A nanobody against a bacterial DUF1330 domain-containing protein

The chemical problem at this site is that charged and nonpolar groups lie side by side. Lysines, arginines and a glutamate share the surface with isoleucine, proline and methionine, spread over helices, strands and loops. A binder must cover the nonpolar parts without stripping water from charges that it cannot pair.

The target is a bacterial DUF1330 domain-containing protein, possibly just one domain of it: MTAPAYLLVEMKISDPERYKQYMAEAPAAVKAAGGEYLVRGGRHECLEGDWNPARVAMLRFPSYEAAKSFYDGQMYRAARVHRQDATDYFNMVLVEGVDAPV

The starting design is a nanobody of 115 residues: QVQLVESGGGLVQAGGSLRLSCAASGFIDSVLWEAWYRQAPGKEREWVAAILYDDGSTKYADSVKGRFTISRDNAKNTVYLQMNSLKPEDTAVYYCYVMGVDEYWGQGTQVTVSA

Predicted structure:
């Protein structure tokens, strides 16, 4: 049994026209690697502390290796070009999940 | 299903003003930005203005800077495009656009500026 992995993403869009193309292409790269969006810019609020991201995304992949293959793969590299210089910040963290509950 | 409905288009003399409105008929999840596009006869659709939902900042195409103003009324769930000092080259069908989880387009409203 392989633990799932997650991408935790936050960003602030500065160029909607360029970012629009990234949003059109990135989901195909996610799907090709067996990933799925769990959060894609859904409503959010800061309940405690000082972290107030402009937009949050969260993705699940079947394994840590699948998530790395997604990030390093040709499909995502092509999509990623479109977000270059289109955000004030873009932070993406790969995190290994726990195994299925017992 | 969400629909975007534009209004306020029409015929106006050069130098005149129009105010376009775009109202959404339902809930749009996680709006990121709203925008106006336009398409003149025989030309490709071009971006005109955008307003970012998170901080209300606005952006404009060079051809309309200083003449057009995009704004939003959250209580009415409506976005506006105030168009001043209109020129014949502003003649086009104007489209409302919303990017949220999905993207939405309006049907368009005709603006015609006569010499």

Every structure here, and every gain, loss or lack of change in binding, is computed rather than measured. Numbering is sequential along each chain and follows no antibody scheme. Each round mutates the best design so far, called the incumbent, and is compared with it.

In the starting model, the binder's L32 and W33 in CDR1 cover the target's I13 and M23, with W33 also reaching P16 and K20. The binder's framework residues Y37 and W47 meet the target's E17, and D54 and D55 in CDR2 pair with its K12. In CDR3, Y97 and M99 rest against the target's K20 and M23, respectively.

Round 1. Mutating S to N at position 30, in CDR1, leaves predicted binding about the same. Serine hydrogen-bonds to the backbone of the target's loop residues G41 and G42, whereas asparagine simply lies against both. The added contact may offset the lost bonds. The starting design remains the incumbent.

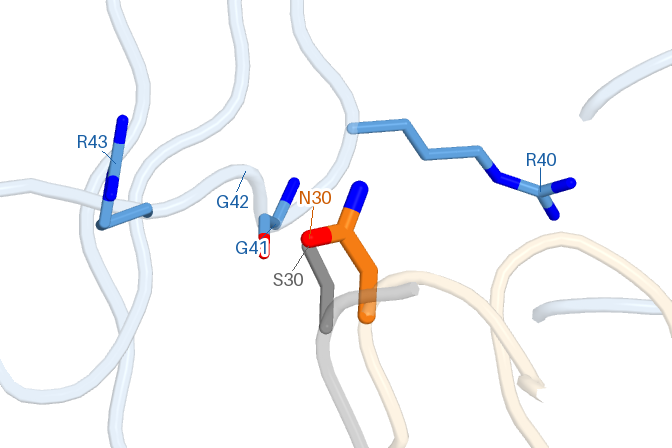
S to N at position 30 beside the target's R40, G41, G42 and R43, with the old side chain gray, the new one orange and target residues blue. Dashes in these pictures mark polar contacts in a single prediction; the text counts only contacts that most of the models share.

Round 2. With D to Y at position 55, in CDR2, the nanobody is predicted to bind much more weakly. Aspartate forms a salt bridge with the target's K12, which a neutral aromatic ring cannot do. The variant has no reliable placement on the target, so the lost charge is an inferred cause. The mutation is discarded.

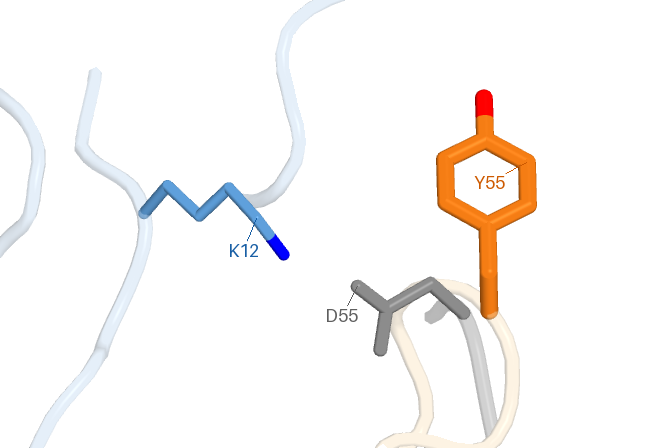
D to Y at position 55 near the target's K12, with the variant laid onto the earlier pose.

Round 3. Combining D to R at position 54 with D to L at position 55 gives a variant predicted to bind far more weakly. Both CDR2 partners of the target's K12 disappear, and a positive charge arrives where it could repel that lysine. No dependable model of the complex emerges, and the incumbent stays.

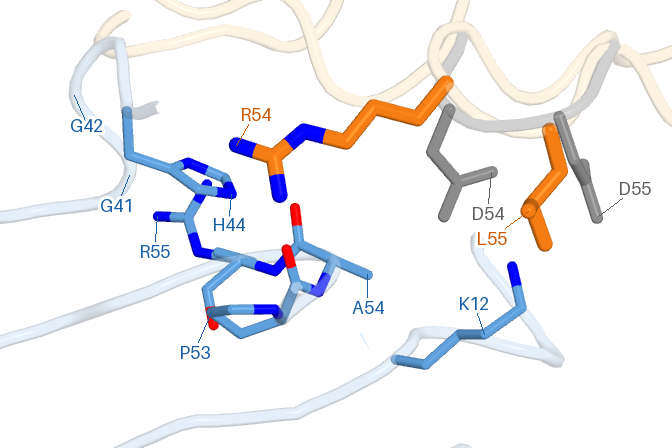
D to R at position 54 and D to L at position 55, laid onto the earlier pose near target residues including K12, A54 and R55.

Round 4. Two CDR1 mutations, S to N at position 30 and L to E at position 32, leave predicted binding essentially unchanged. Leucine contacts the target's I13, M23 and R55, while glutamate keeps only R55, now through a salt bridge. N30 touches the target's G42, and the binder's A50 gains contact with P16. The ion pair may compensate for lost nonpolar contact, but neither mutation is kept.

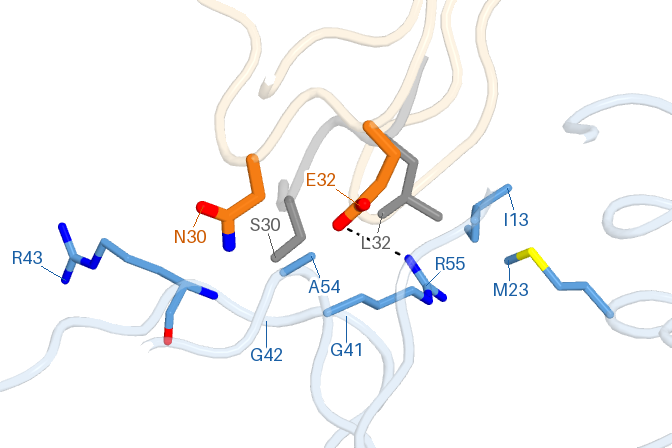
S to N at position 30 and L to E at position 32, with target residues including I13, M23, G42 and R55.

Round 5. Much weaker binding is predicted for E to L at position 103, in CDR3. The glutamate only grazes the target's K20, and the variant's orientation is uncertain, so the contacts do not explain a loss this large. Longer-range attraction to the lysine may matter. Glutamate is retained.

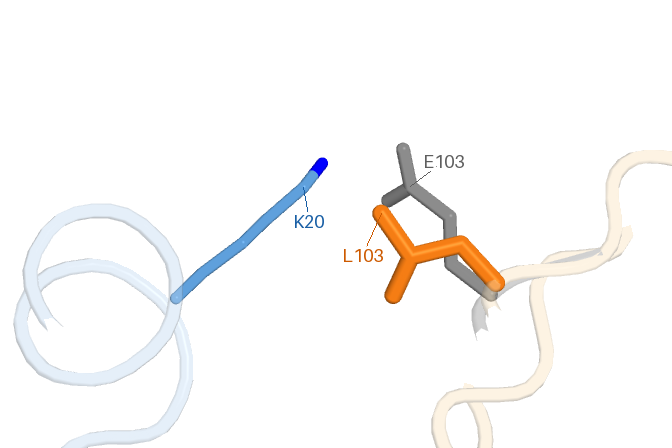
E to L at position 103 near the target's K20, with the variant laid onto the earlier pose.

Round 6. Changing L to Y at position 32 and W to M at position 33 yields a design predicted to bind far more weakly. Its placement is unresolved. Methionine may be unable to replace the broad tryptophan ring across the target's I13, P16, K20 and M23, or tyrosine may crowd the space beside R55. The two effects cannot be separated, and both mutations are dropped.

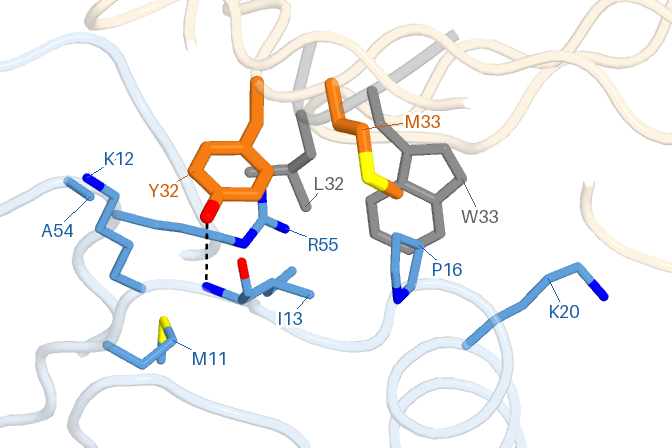
L to Y at position 32 and W to M at position 33, with target residues including I13, P16, K20 and R55.

Round 7. A variant with D to R at position 55 and V to E at position 101 is predicted to bind much more weakly. Arginine replaces a salt-bridge partner of the target's K12 with a like charge, and glutamate replaces a CDR3 valine that skims the target's R40. The modelled arrangement is unreliable. The result agrees with the other replacements of D55, although E101 may contribute, and the incumbent stands.

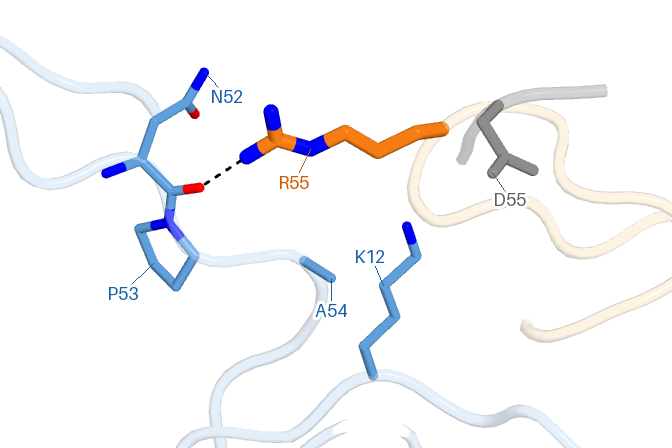
D to R at position 55, with the target's K12, N52, P53 and A54.

Round 8. With L to P at position 32 and D to N at position 54, the design is predicted to bind more weakly. Proline replaces the leucine facing the target's I13, M23 and R55 and may distort CDR1. Asparagine keeps aspartate's shape but lacks the charge that pairs with the target's K12. No trustworthy pose distinguishes these explanations, and neither mutation is adopted.

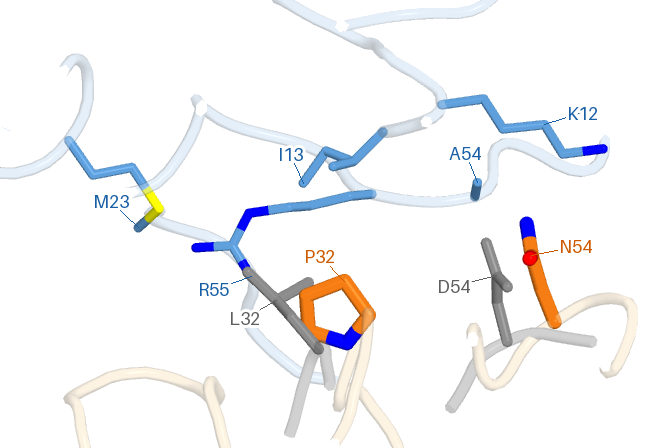
L to P at position 32 and D to N at position 54, with the target's K12, I13, M23, A54 and R55.

Round 9. Mutating L to A at position 32 gives a nanobody predicted to bind more tightly. Alanine gives up the target's I13 and M23 and retains R55, while the binder's D54 gains close contact with K12. Leucine's nonpolar contacts thus seem dispensable, as round 4 also suggests, and a small side chain may let the loops settle better. This variant becomes the incumbent.

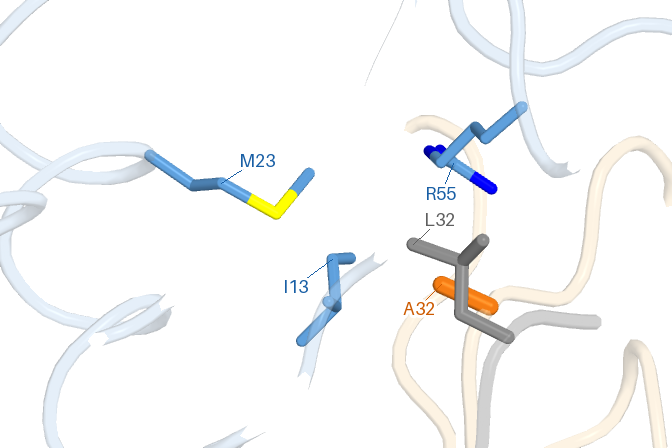
L to A at position 32, with the target's I13, M23 and R55.

Round 10. Tighter binding is predicted for G to D at position 56, in CDR2. Neither residue makes a persistent contact with the target, so direct interactions do not explain the gain. Aspartate could restrain the loop or add attraction to this largely basic site. D56 is carried forward alongside A32.

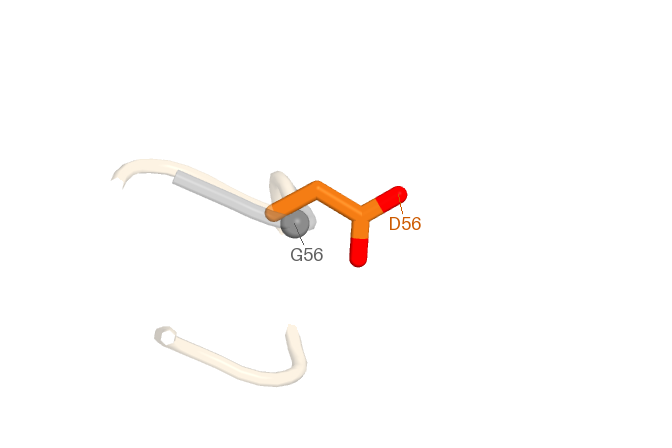
G to D at position 56, with no target residue close enough to be drawn.

Round 11. Changing G to N at position 100, in CDR3, makes little difference to predicted binding. Glycine brushes the target's M23, and asparagine brushes both M23 and R55. The binder's V101 now lies against the target's R40, and E103 forms a salt bridge with K20. These additions bring no net benefit, so glycine stays.

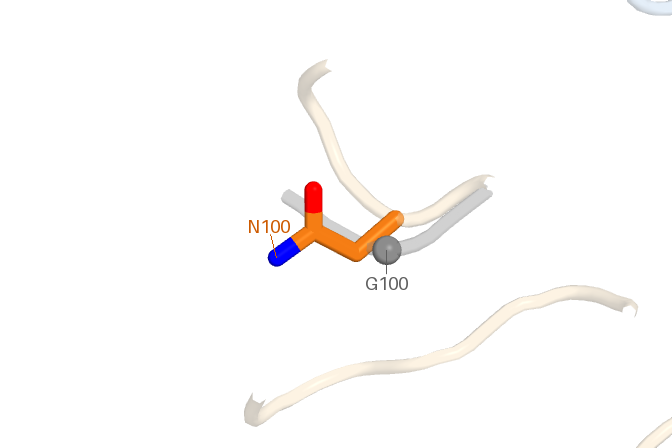
G to N at position 100, with no target residue close enough to be drawn.

Round 12. The combination of S to M at position 57, in CDR2, and Y to L at position 97, in CDR3, is predicted to bind more weakly. Methionine loses serine's faint contact with the target's K12, while leucine still meets K20 as tyrosine does. The binder's D54 switches its salt bridge from K12 to the target's R55, and Y37 loses a hydrogen bond to K20, although E103 gains an ion pair there. This rearrangement may account for the loss, and the incumbent is kept.

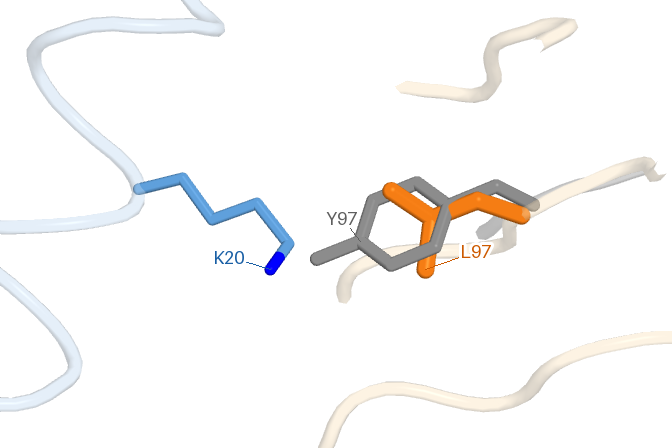
Y to L at position 97, beside the target's K20.

Round 13. With A to G at position 50, in CDR2, the nanobody is predicted to bind more weakly. Alanine's methyl group rests on the target's P16, a contact that glycine loses. The binder's W33 also leaves the target's I13, Y19 and K20 and hydrogen-bonds to E17, while D54 gains a salt bridge with R55. The methyl group may help to seat the tryptophan, and alanine is retained.

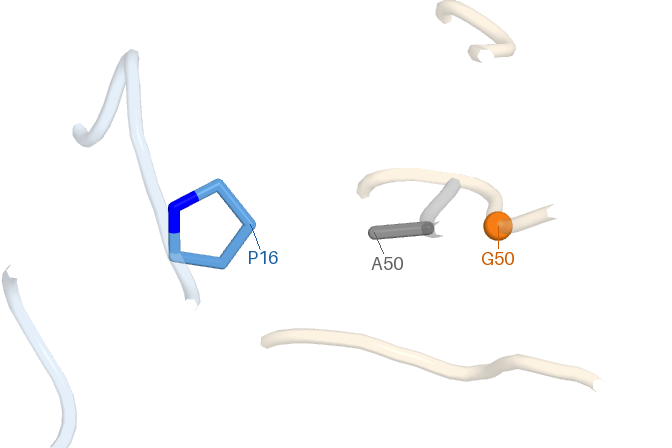
A to G at position 50, beside the target's P16.

Round 14. Mutating L to E at position 52, in CDR2, produces a design predicted to bind far more weakly. Leucine covers the target's I13 and P16, and the variant cannot be positioned with confidence. A carboxylate here would probably shed water without finding a partner, so negative charge does not seem to suit all of CDR2. Leucine stays.

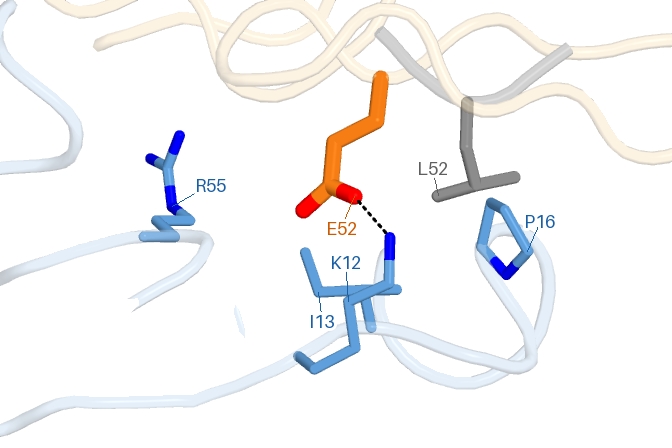
L to E at position 52, with the target's K12, I13, P16 and R55.

Round 15. With S to N at position 30 and V to L at position 101, the design is predicted to bind more tightly. In the incumbent, S30 touches the target's G41 and bonds to R55 through a backbone hydrogen bond. N30 keeps G41 and bonds instead to the backbone of R40. Leucine rests against R40, which the shorter valine hardly reaches, and the binder's K59 and E103 gain contact with S14 and a salt bridge with K20, respectively. N30 alone is neutral in round 1, which hints at a role for leucine, but the background differs and credit stays with the pair. Both mutations enter the incumbent.

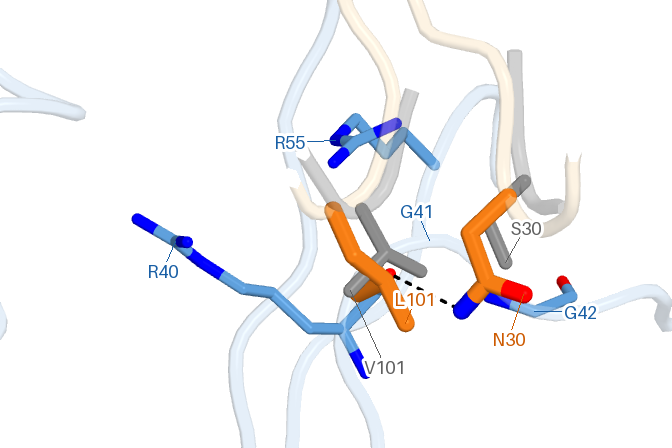
S to N at position 30 and V to L at position 101, with the target's R40, G41, G42 and R55.

Round 16. Much weaker binding is predicted for N to Y at position 30 together with G to W at position 100. Tyrosine lies against the target's G42 and R43, giving up G41 and the hydrogen bond to R40. Tryptophan makes only glancing contact with the target's R55, replacing glycine's light touch on M23. The binder's L101 and K59 lose R40 and S14, respectively, suggesting that one or both rings displace the nanobody. Neither is kept.

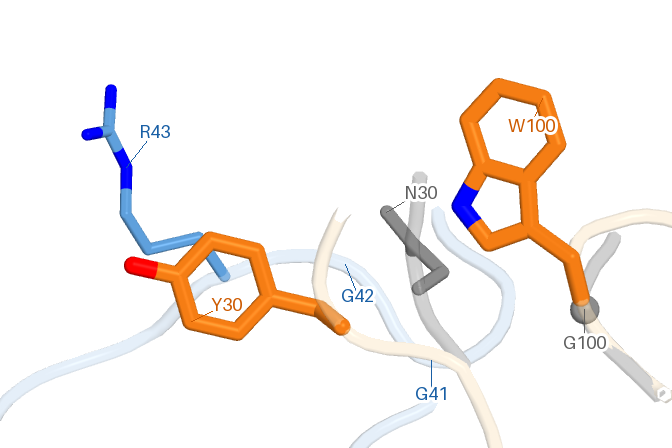
N to Y at position 30 and G to W at position 100 near the target's G41, G42 and R43, with the old binder laid onto the new pose.

The best design overall is that of round 15, carrying N30, A32, D56 and L101. It is predicted to bind far more tightly than the starting design, with moderate confidence in the modelled interface.

Its sequence is: QVQLVESGGGLVQAGGSLRLSCAASGFIDNVAWEAWYRQAPGKEREWVAAILYDDDSTKYADSVKGRFTISRDNAKNTVYLQMNSLKPEDTAVYYCYVMGLDEYWGQGTQVTVSA

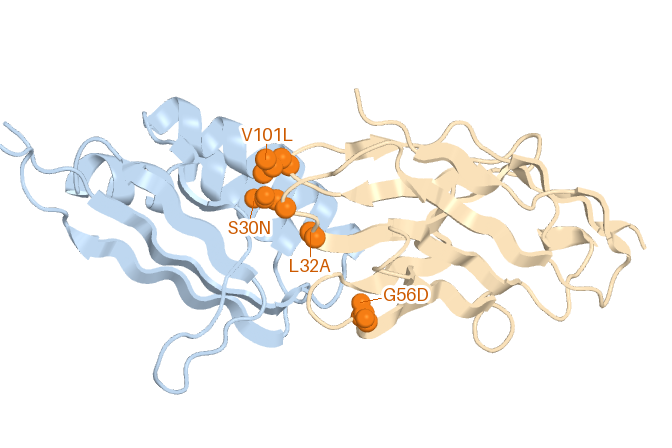
The final complex, with the target pale blue, the binder pale orange and the side chains that differ from the start as orange spheres.

The predictions favor a nonpolar center bordered by acidic residues. The binder's W33, A50 and L52 cover the target's patch around I13 and P16, and D54, D55 and E103 pair with its K12 and K20. Among the acids, D55 and E103 are supported by single mutations, as is the non-contacting D56. The binder's Y37, W47, Y97 and M99 complete the modelled interface along the target's E17, K20 and M23, though none is tested alone. The predictions also favor a small alanine at position 32, and N30 together with L101 at the target's R40. They argue against removing the acids that face the lysines, putting a charge at position 52 or losing the methyl group at position 50. Large rings at positions 30, 32 and 100 also appear unfavorable, although each is tried only alongside another mutation.